Mutating a nanobody against a halobacterial winged helix-turn-helix protein

Target, a winged helix-turn-helix domain-containing protein from Halobacteria: MTATQTDIHLSPTDEAILDEIDAHGRATTTLIARVIDKNEQHVRDRVKRLVEHGVLMTVAPHLYDRPEAARDYLPADEFDD

Starting nanobody (VHH), numbered sequentially along the chain: QVQLVESGGGSVQAGGSLRLSCAASGVISSLVQMGWFRQAPGKQREFVAAINVRNGNAYYADSVKGRFTITRDNAKNTMYLQMDSLKPEDTAVYYCNAVDNYDPDDLDDYWGQGTQVTVSS

Predicted structure:
């Protein structure tokens, strides 16, 4: 899928983020940081790059998933500012 | 910072086609993703399609794959959703969405006001 556009260097933290999403589905950076035991701001920084390069996508405000997961229809929660 | 204006909604019979447009303006140099969500009465807003601004790759919900096509005109900063083979189940308010990385600490979402699509049998 969109992962074929990944020509960035994946850090160990990036790999942990992706492994968590692949195992348990869409997640916020707060949840990911807690599960992989990393600083939340660091996780947020990595997620920003992963979204920029198309490795991750937003599927609702502040909720991230892999493009493959978009194959399975899932309702997105509505989040207003 | 980002303003989104949708157009192109309307009513069509099942099997028909519509083309939605979303024009982005304001501080748009930091956009990383644009897309479409929809919300039918009594249902939660759901993801429809997105396009990565940097590489142009498109992503689709399974329910619309093969029927909907998302594209972006970089020169006009306008995104389109071509909707073919429409079904009554596609009836919803369609929202344009944009995501920017201007905030160094987060990704921010912007939304249009929505455009109604009605598909009658």
């Amino acid at each position: 899928m969109t992962a074929t556009q990944t020509d960035i260097h994946l850090s160990p933290t990036d790999e942990a983020i992706l492994d968590e999403i692949d195992a348990h589905g869409r997640a916020t950076t707060t949840l990911i940081a807690r599960v992989i035991d990393k600083n939340e701001q660091h996780v947020r920084d990595r997620v920003k790059r992963l979204v920029e390069h198309g490795v991750l996508m937003t599927v609702a405000p502040h909720l991230y998933d892999r493009p493959e997961a978009a194959r399975d229809y899932l309702p997105a929660d509505e989040f207003d500012d | 910072q980002v303003q989104l204006v949708e157009s192109g909604g309307g009513s069509v019979q099942a099997g028909g086609s519509l083309r939605l447009s979303c024009a982005a303006s304001g501080v748009i140099s930091s956009l990383v993703q644009m897309g479409w969500f929809r919300q039918a009465p009594g249902k939660q807003r759901e993801f429809v399609a997105a396009i990565n601004v940097r590489n142009g790759n498109a992503y689709y919900a399974d329910s619309v794959k093969g029927r909907f096509t998302i594209t972006r005109d970089n020169a006009k900063n306008t995104m389109y959703l071509q909707m073919d083979s429409l079904k009554p189940e596609d009836t919803a308010v369609y929202y344009c969405n944009a995501v920017d990385n201007y905030d160094p600490d987060d990704l921010d979402d912007y939304w249009g006001q929505g455009t109604q699509v009605t598909v009658s049998s």

All structures and binding outcomes here are computational estimates, and none has been measured.

The first variant, Y59→K in the nanobody's CDR2, is predicted to be deleterious relative to the starting design. The tyrosine donates a hydrogen bond to the backbone of target G54 and lies against target M57 and P67. With lysine, the complex cannot be modelled reliably. A flexible, charged chain is probably a poor substitute for a ring on this nonpolar patch.

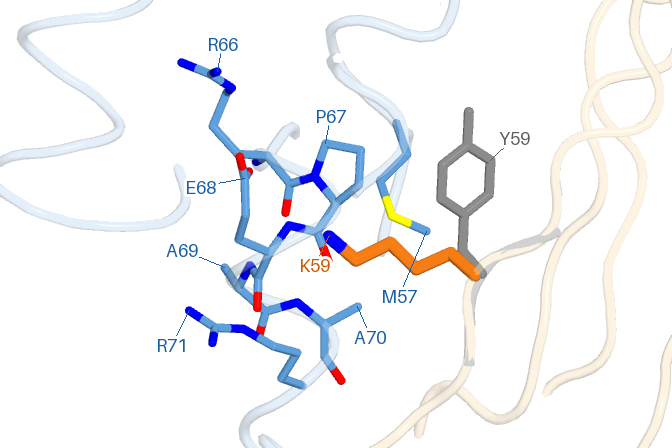
Y59→K laid onto the parent's pose near target M57 and P67, with the old side chain gray, the new one orange and target residues blue. The close-ups each come from a single predicted structure, whose polar contacts are dashed; only those that persist from model to model count as bonds in the text.

D109→H, in CDR3, scores above the starting design. The aspartate contacts only target P61, whereas histidine spreads over target T58, A60 and P61 and forms a hydrogen bond to the threonine. Elsewhere, binder Q33 loses its bond to that threonine's side chain, binder Q44 meets target P75, and binder E46 comes near the like-charged target D72. The broader fit of the ring seems to outweigh these costs. This variant becomes the parent, the design on which subsequent mutations are made.

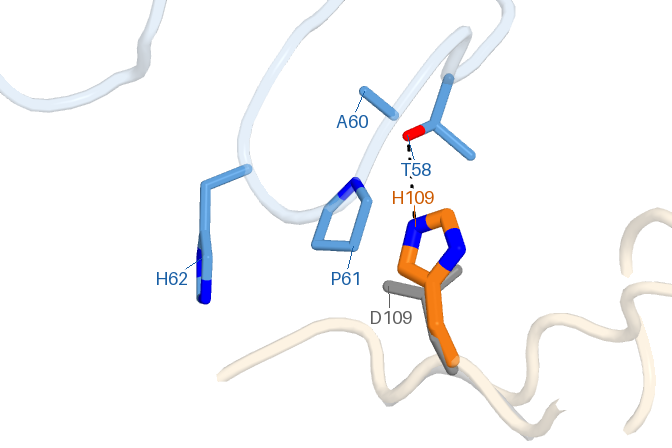
D109→H with target T58, A60, P61 and H62.

Y59→N is predicted to be deleterious. In this parent the binder's tyrosine rests on target P67, and the asparagine variant has no dependable docking position. A short polar amide probably cannot replace the contact between the two rings.

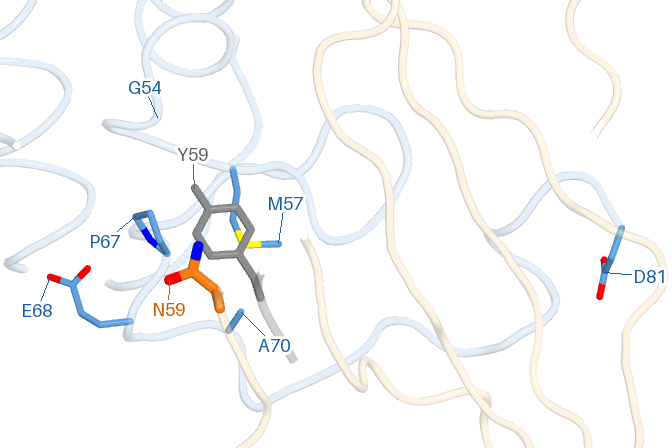
Y59→N with target G54, M57 and P67.

Together, the CDR2 mutations R54→K and N55→S are predicted to be neutral, so the parent stays. Binder R54 makes a salt bridge with target E52, while the lysine only grazes E52 and neighboring H53. Binder N55 brushes target H53 and G54, and serine keeps no steady contact. The nanobody shifts, and its K65 pairs with target E68 while its E46 leaves target D72, which may offset the lost bridge.

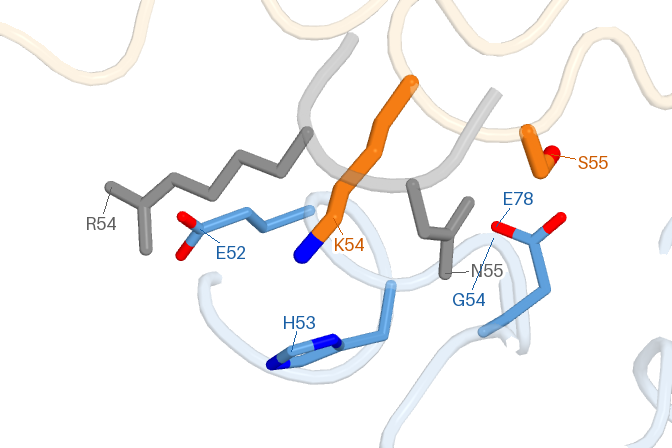
R54→K and N55→S with target E52, H53 and G54.

V32→T, in CDR1, scores far below the parent. The valine sits against E52 on a target helix, and the variant's placement is uncertain. Threonine has almost the same shape but trades a methyl for a hydroxyl, which suggests that this contact favors a nonpolar surface despite the glutamate's charge.

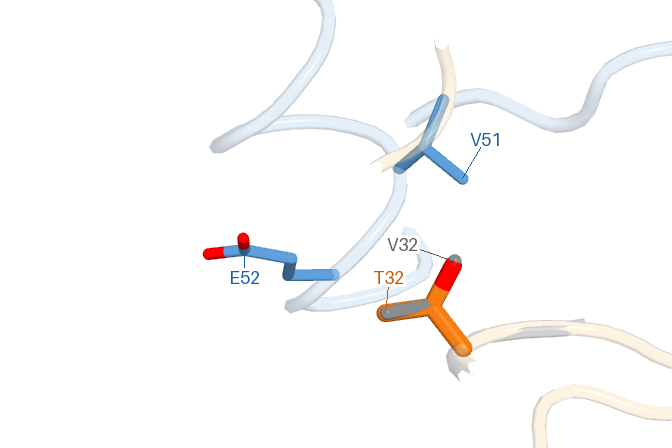
V32→T laid onto the parent's pose beside target V51 and E52.

For H109→I, the predicted effect is deleterious. The histidine covers target T58, A60 and P61, and no trustworthy complex emerges without it here. Isoleucine offers neither a flat ring nor a hydrogen-bonding group, and either loss could matter.

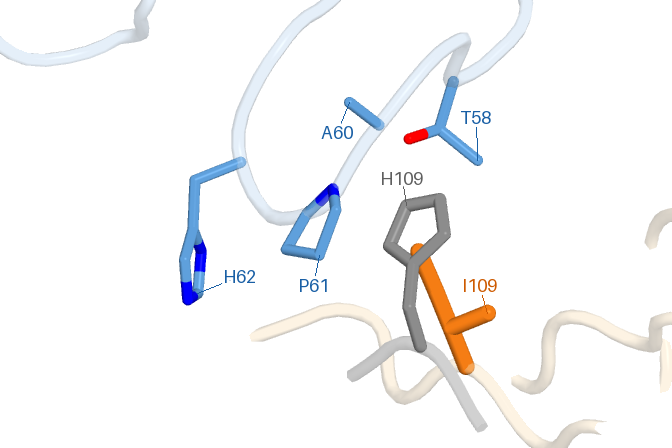
H109→I with target T58, A60 and P61.

The pair Y59→R and P104→V is predicted to be strongly deleterious, leaving the binding mode unresolved. The parent's tyrosine contacts target P67, and its CDR3 proline makes a backbone hydrogen bond with target K48. Arginine brings charge to a nonpolar patch and valine may loosen the loop, but their effects cannot be separated.

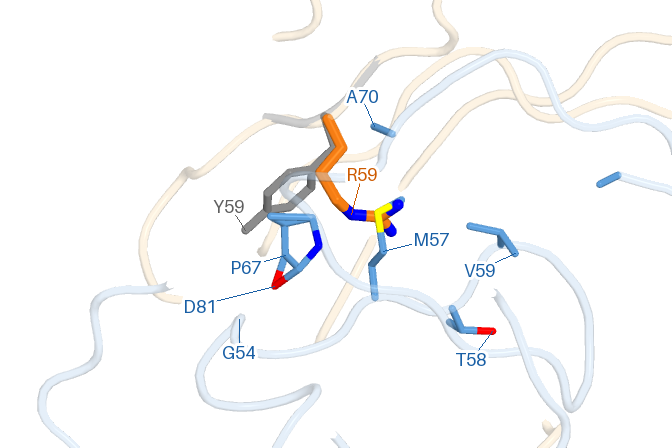
Y59→R laid onto the parent's pose near target M57, V59 and P67.

Combining R54→K with L107→Y gives a variant that scores far below the parent and has no reliable pose. In the parent, R54 bridges to target E52 and the CDR3 leucine fits among target K48, V51 and Y64. Because the lysine was tolerated alongside N55→S, suspicion falls on the tyrosine, which may be too bulky for the site, though it is not tested alone.

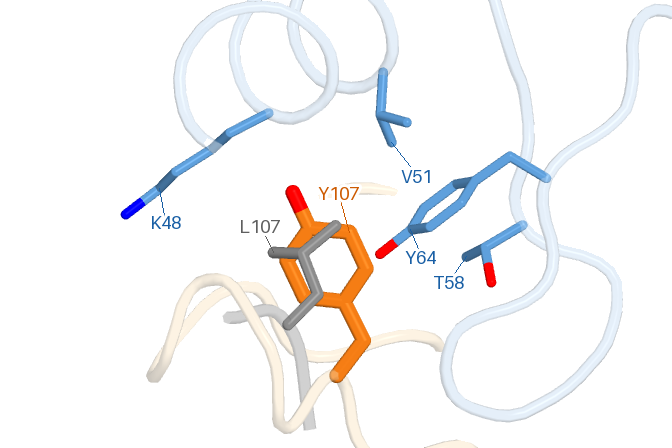
L107→Y with target K48, V51, T58 and Y64.

Y59→T is predicted to be strongly deleterious. The ring that lies on target P67 is gone, and the model cannot place the variant with confidence. Like lysine and asparagine, threonine appears to be a poor polar replacement in this parent.

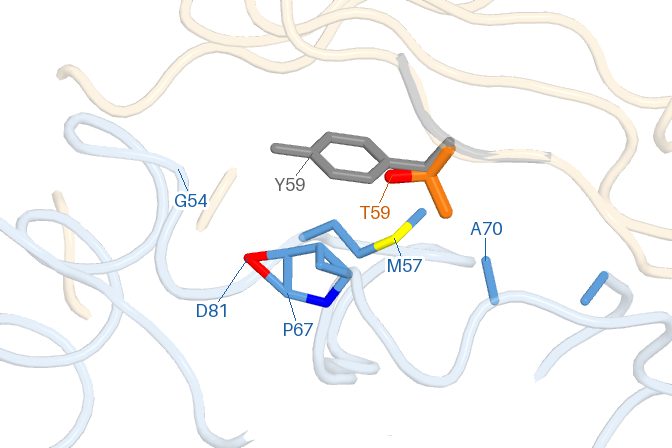
Y59→T laid onto the parent's pose near target G54, M57 and P67.

The triple mutation R54→M, V99→T and H109→N scores below the parent. It removes the charge that pairs with target E52, adds a hydroxyl where the CDR3 valine touches target T58, and takes the ring off target A60 and P61. The resulting pose is uncertain, and any of these changes could be responsible.

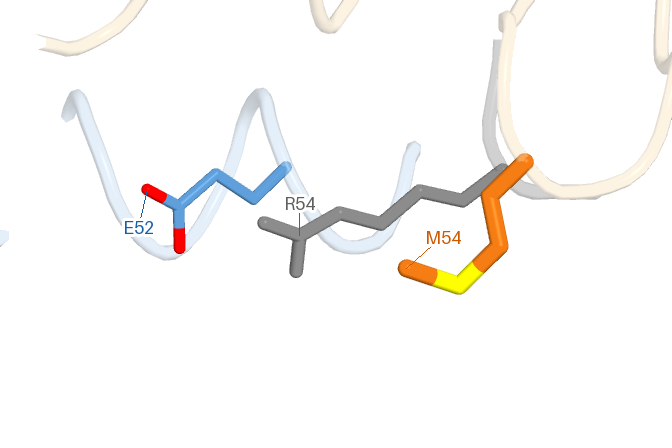
R54→M laid onto the parent's pose beside target E52.

H109→F is predicted to be neutral, and histidine is retained. Phenylalanine covers the same target residues, T58, A60 and P61. It cannot form a hydrogen bond to T58, but binder Q33 regains its own. Set beside the isoleucine result, this suggests that a flat ring matters more at binder position 109 than the bond does.

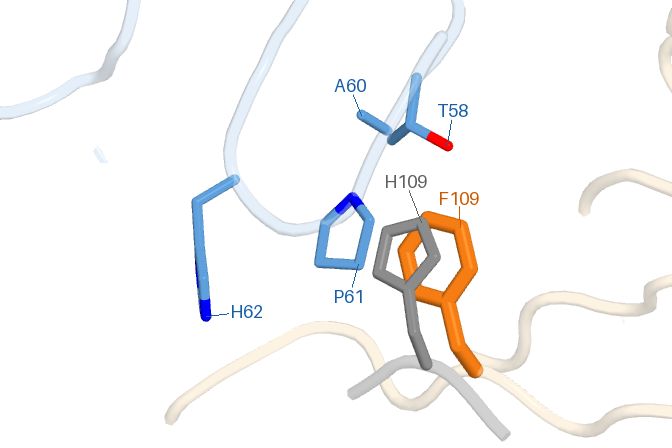
H109→F with target T58, A60 and P61.

Q33→L, in CDR1, scores far below the parent. The glutamine lies against M57 on a target strand and forms a hydrogen bond to the backbone of the adjacent T58. Leucine could supply nonpolar contact but has no side-chain group for that bond, a likely reason why no convincing complex is found.

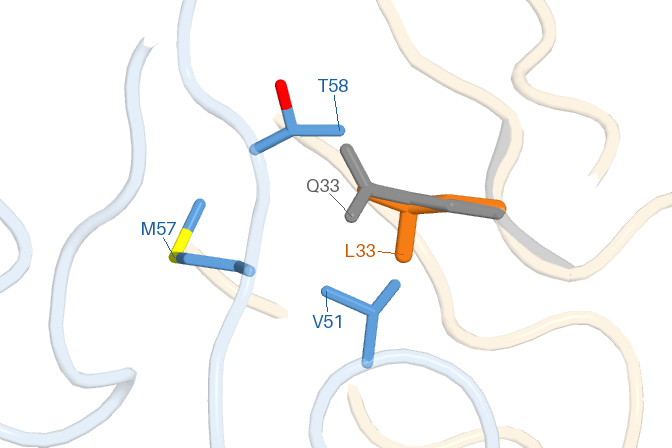
Q33→L laid onto the parent's pose near target V51, M57 and T58.

Q33→Y with L107→F is predicted to be strongly deleterious, and the docking is again unresolved. The amide that bonds to the backbone of target T58 is lost, as is the leucine's fit against target K48, V51 and Y64. Both rings may crowd their sites, but the loss of glutamine could suffice, so this says little about phenylalanine itself.

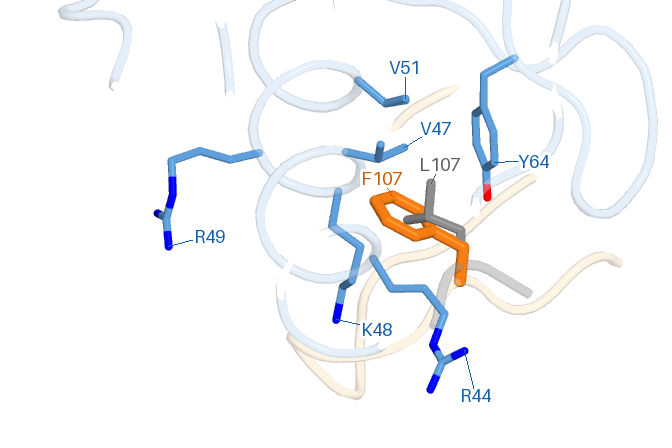
L107→F laid onto the parent's pose near target K48, V51 and Y64.

With V99→E, the variant falls far below the parent in predicted binding. The valine makes a compact contact with target T58, while the glutamate variant has no credible placement. Burying a carboxylate there would probably cost hydration with little in return.

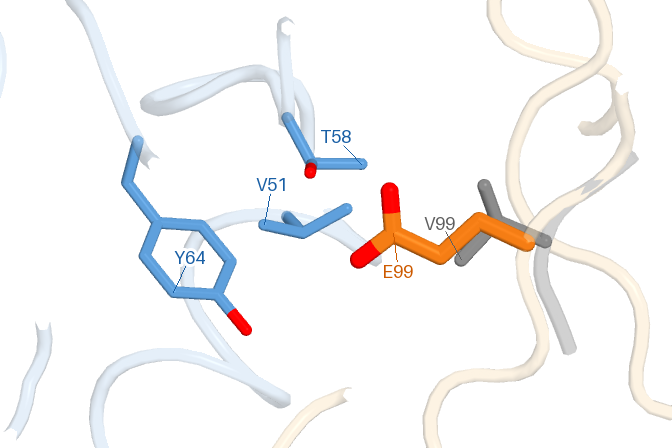
V99→E laid onto the parent's pose near target V51, T58 and Y64.

V32→H is predicted to be strongly deleterious. The valine's contact with target E52 gives way to an uncertain pose. Histidine and threonine differ in size and shape, so the polarity they share is a plausible explanation for both results.

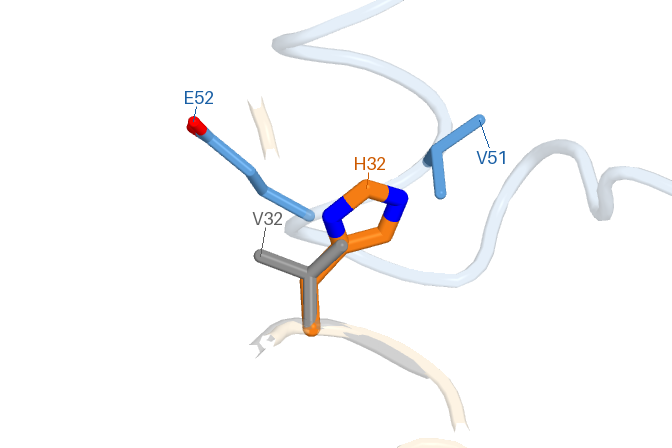
V32→H laid onto the parent's pose beside target V51 and E52.

The double mutation N52→A in CDR2 and D105→S in CDR3 is predicted to be beneficial. The asparagine bonds to the backbone of target V51 and touches G54, whereas alanine contacts target M57. The aspartate's backbone bond to target R44 disappears, and serine only skims target K48. The nanobody resettles, with its F47 moving from target M57 to V59 and its R54 gaining a salt bridge to target D7. Smaller side chains may permit this new seating, though neither mutation can be credited alone. Both are carried into the new parent.

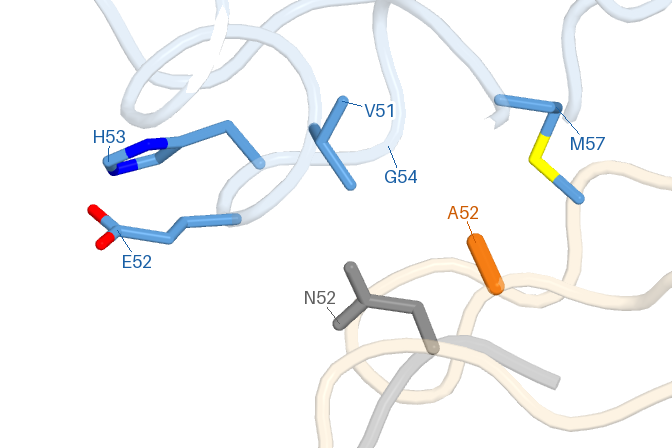
N52→A with target V51, E52, G54 and M57.

N57→Q with Y102→S scores level with the parent and is not kept. The CDR2 asparagine bonds to the backbone of target G54 and touches P67 and A69, of which glutamine keeps only A69. Neither residue at CDR3 position 102 holds a steady target contact. Binder D106 gains a hydrogen bond to target H62 while binder R54 loses its bridge to target D7, so gains and losses may cancel.

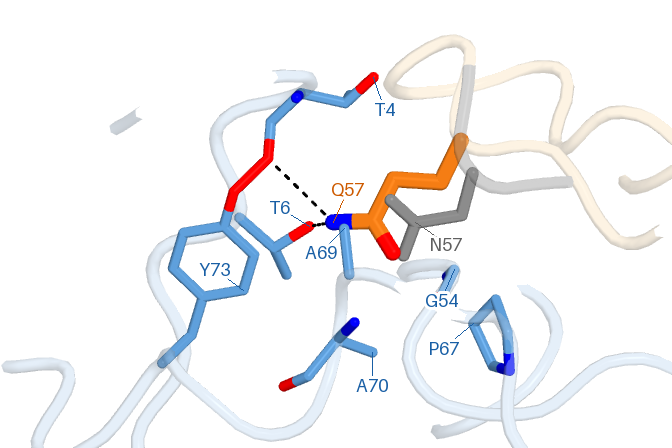
N57→Q with target G54, P67 and A69.

N57→Q, Y59→G and D103→G together score above the parent. Glutamine gives up the asparagine's backbone bond but lies against target G54 and P67. The binder's tyrosine, by now bonded to target R26 and D65 and touching V59, R66 and P67, gives way to a glycine that makes only glancing contact. At CDR3 position 103, glycine preserves the backbone bond to target K48. The pose shifts, bringing binder A50 onto target M57 and binder D62 against target R71.

The lost tyrosine contacts do not explain the gain. Removing the side chain may allow a fit that polar replacements did not, and one less acidic residue may suit this acidic target. However, the parent differs from that of the earlier tyrosine substitutions, and no mutation is isolated. All three are carried forward.

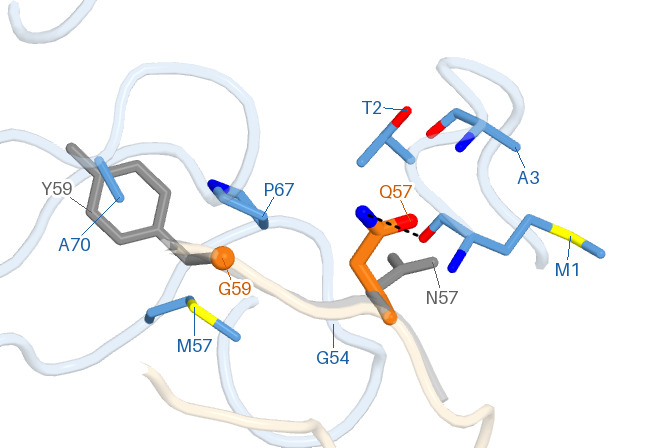
Y59→G and N57→Q near target G54, M57 and P67, with the old binder laid onto the new pose.

V32→Y with Y102→S is predicted to be beneficial, and both mutations are kept. The valine touches only target E52, while tyrosine extends over V51 as well. Binder position 102 still has no steady contact, and binder G103 loses its backbone bond to target K48. Tyrosine's broad, mostly nonpolar ring may supply what threonine and histidine did not in an earlier parent. It is the likelier contributor, although the serine could act through the shape of CDR3.

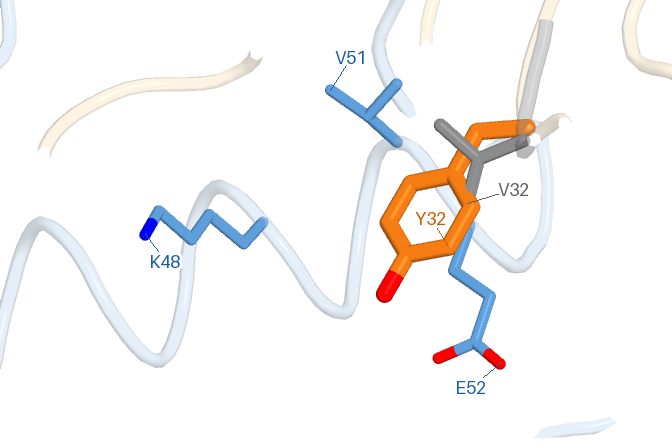
V32→Y with target K48, V51 and E52.

This last variant is the best overall, scoring far above the starting design with a confidently predicted interface: QVQLVESGGGSVQAGGSLRLSCAASGVISSLYQMGWFRQAPGKQREFVAAIAVRNGQAGYADSVKGRFTITRDNAKNTMYLQMDSLKPEDTAVYYCNAVDNSGPSDLDHYWGQGTQVTVSS

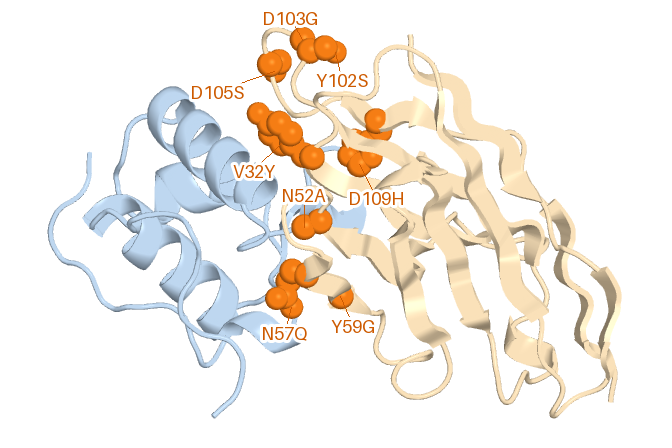
The whole final complex, with the target pale blue, the binder pale orange and side chains that differ from the start as orange spheres.

On the target's strand and adjoining loop, from M57 to P61, the predictions favor close nonpolar contact with a few well-placed hydrogen bonds. Binder Q33 supplies an amide for the backbone of target T58, and binder V99 a small nonpolar side chain against the same residue. Binder position 109 does best with a flat ring, histidine or phenylalanine, over target T58 and P61. The nanobody's A50 meets target M57, and its framework F37 and F47 cover target V59, although these positions were never varied.

On the target's helix, the predictions favor a largely nonpolar side chain at binder position 32, with tyrosine spanning target V51 and E52, and the retention of binder L107 against target K48 and V51. Polar contacts surround this core: binder N101 and the backbone of S105 bond to target K48, binder D106 to target H62 and Y64, and binder R54 to target D7 and H53. Small residues at binder positions 52, 59, 103 and 105 are favored only in the combinations tried.

The predictions argue against leucine at binder position 33, threonine or histidine at 32, glutamate at 99, isoleucine or aspartate at 109, and lysine, asparagine or threonine in place of the tyrosine at 59. Aromatic rings at 107 are also suspect, though they appear only alongside other mutations.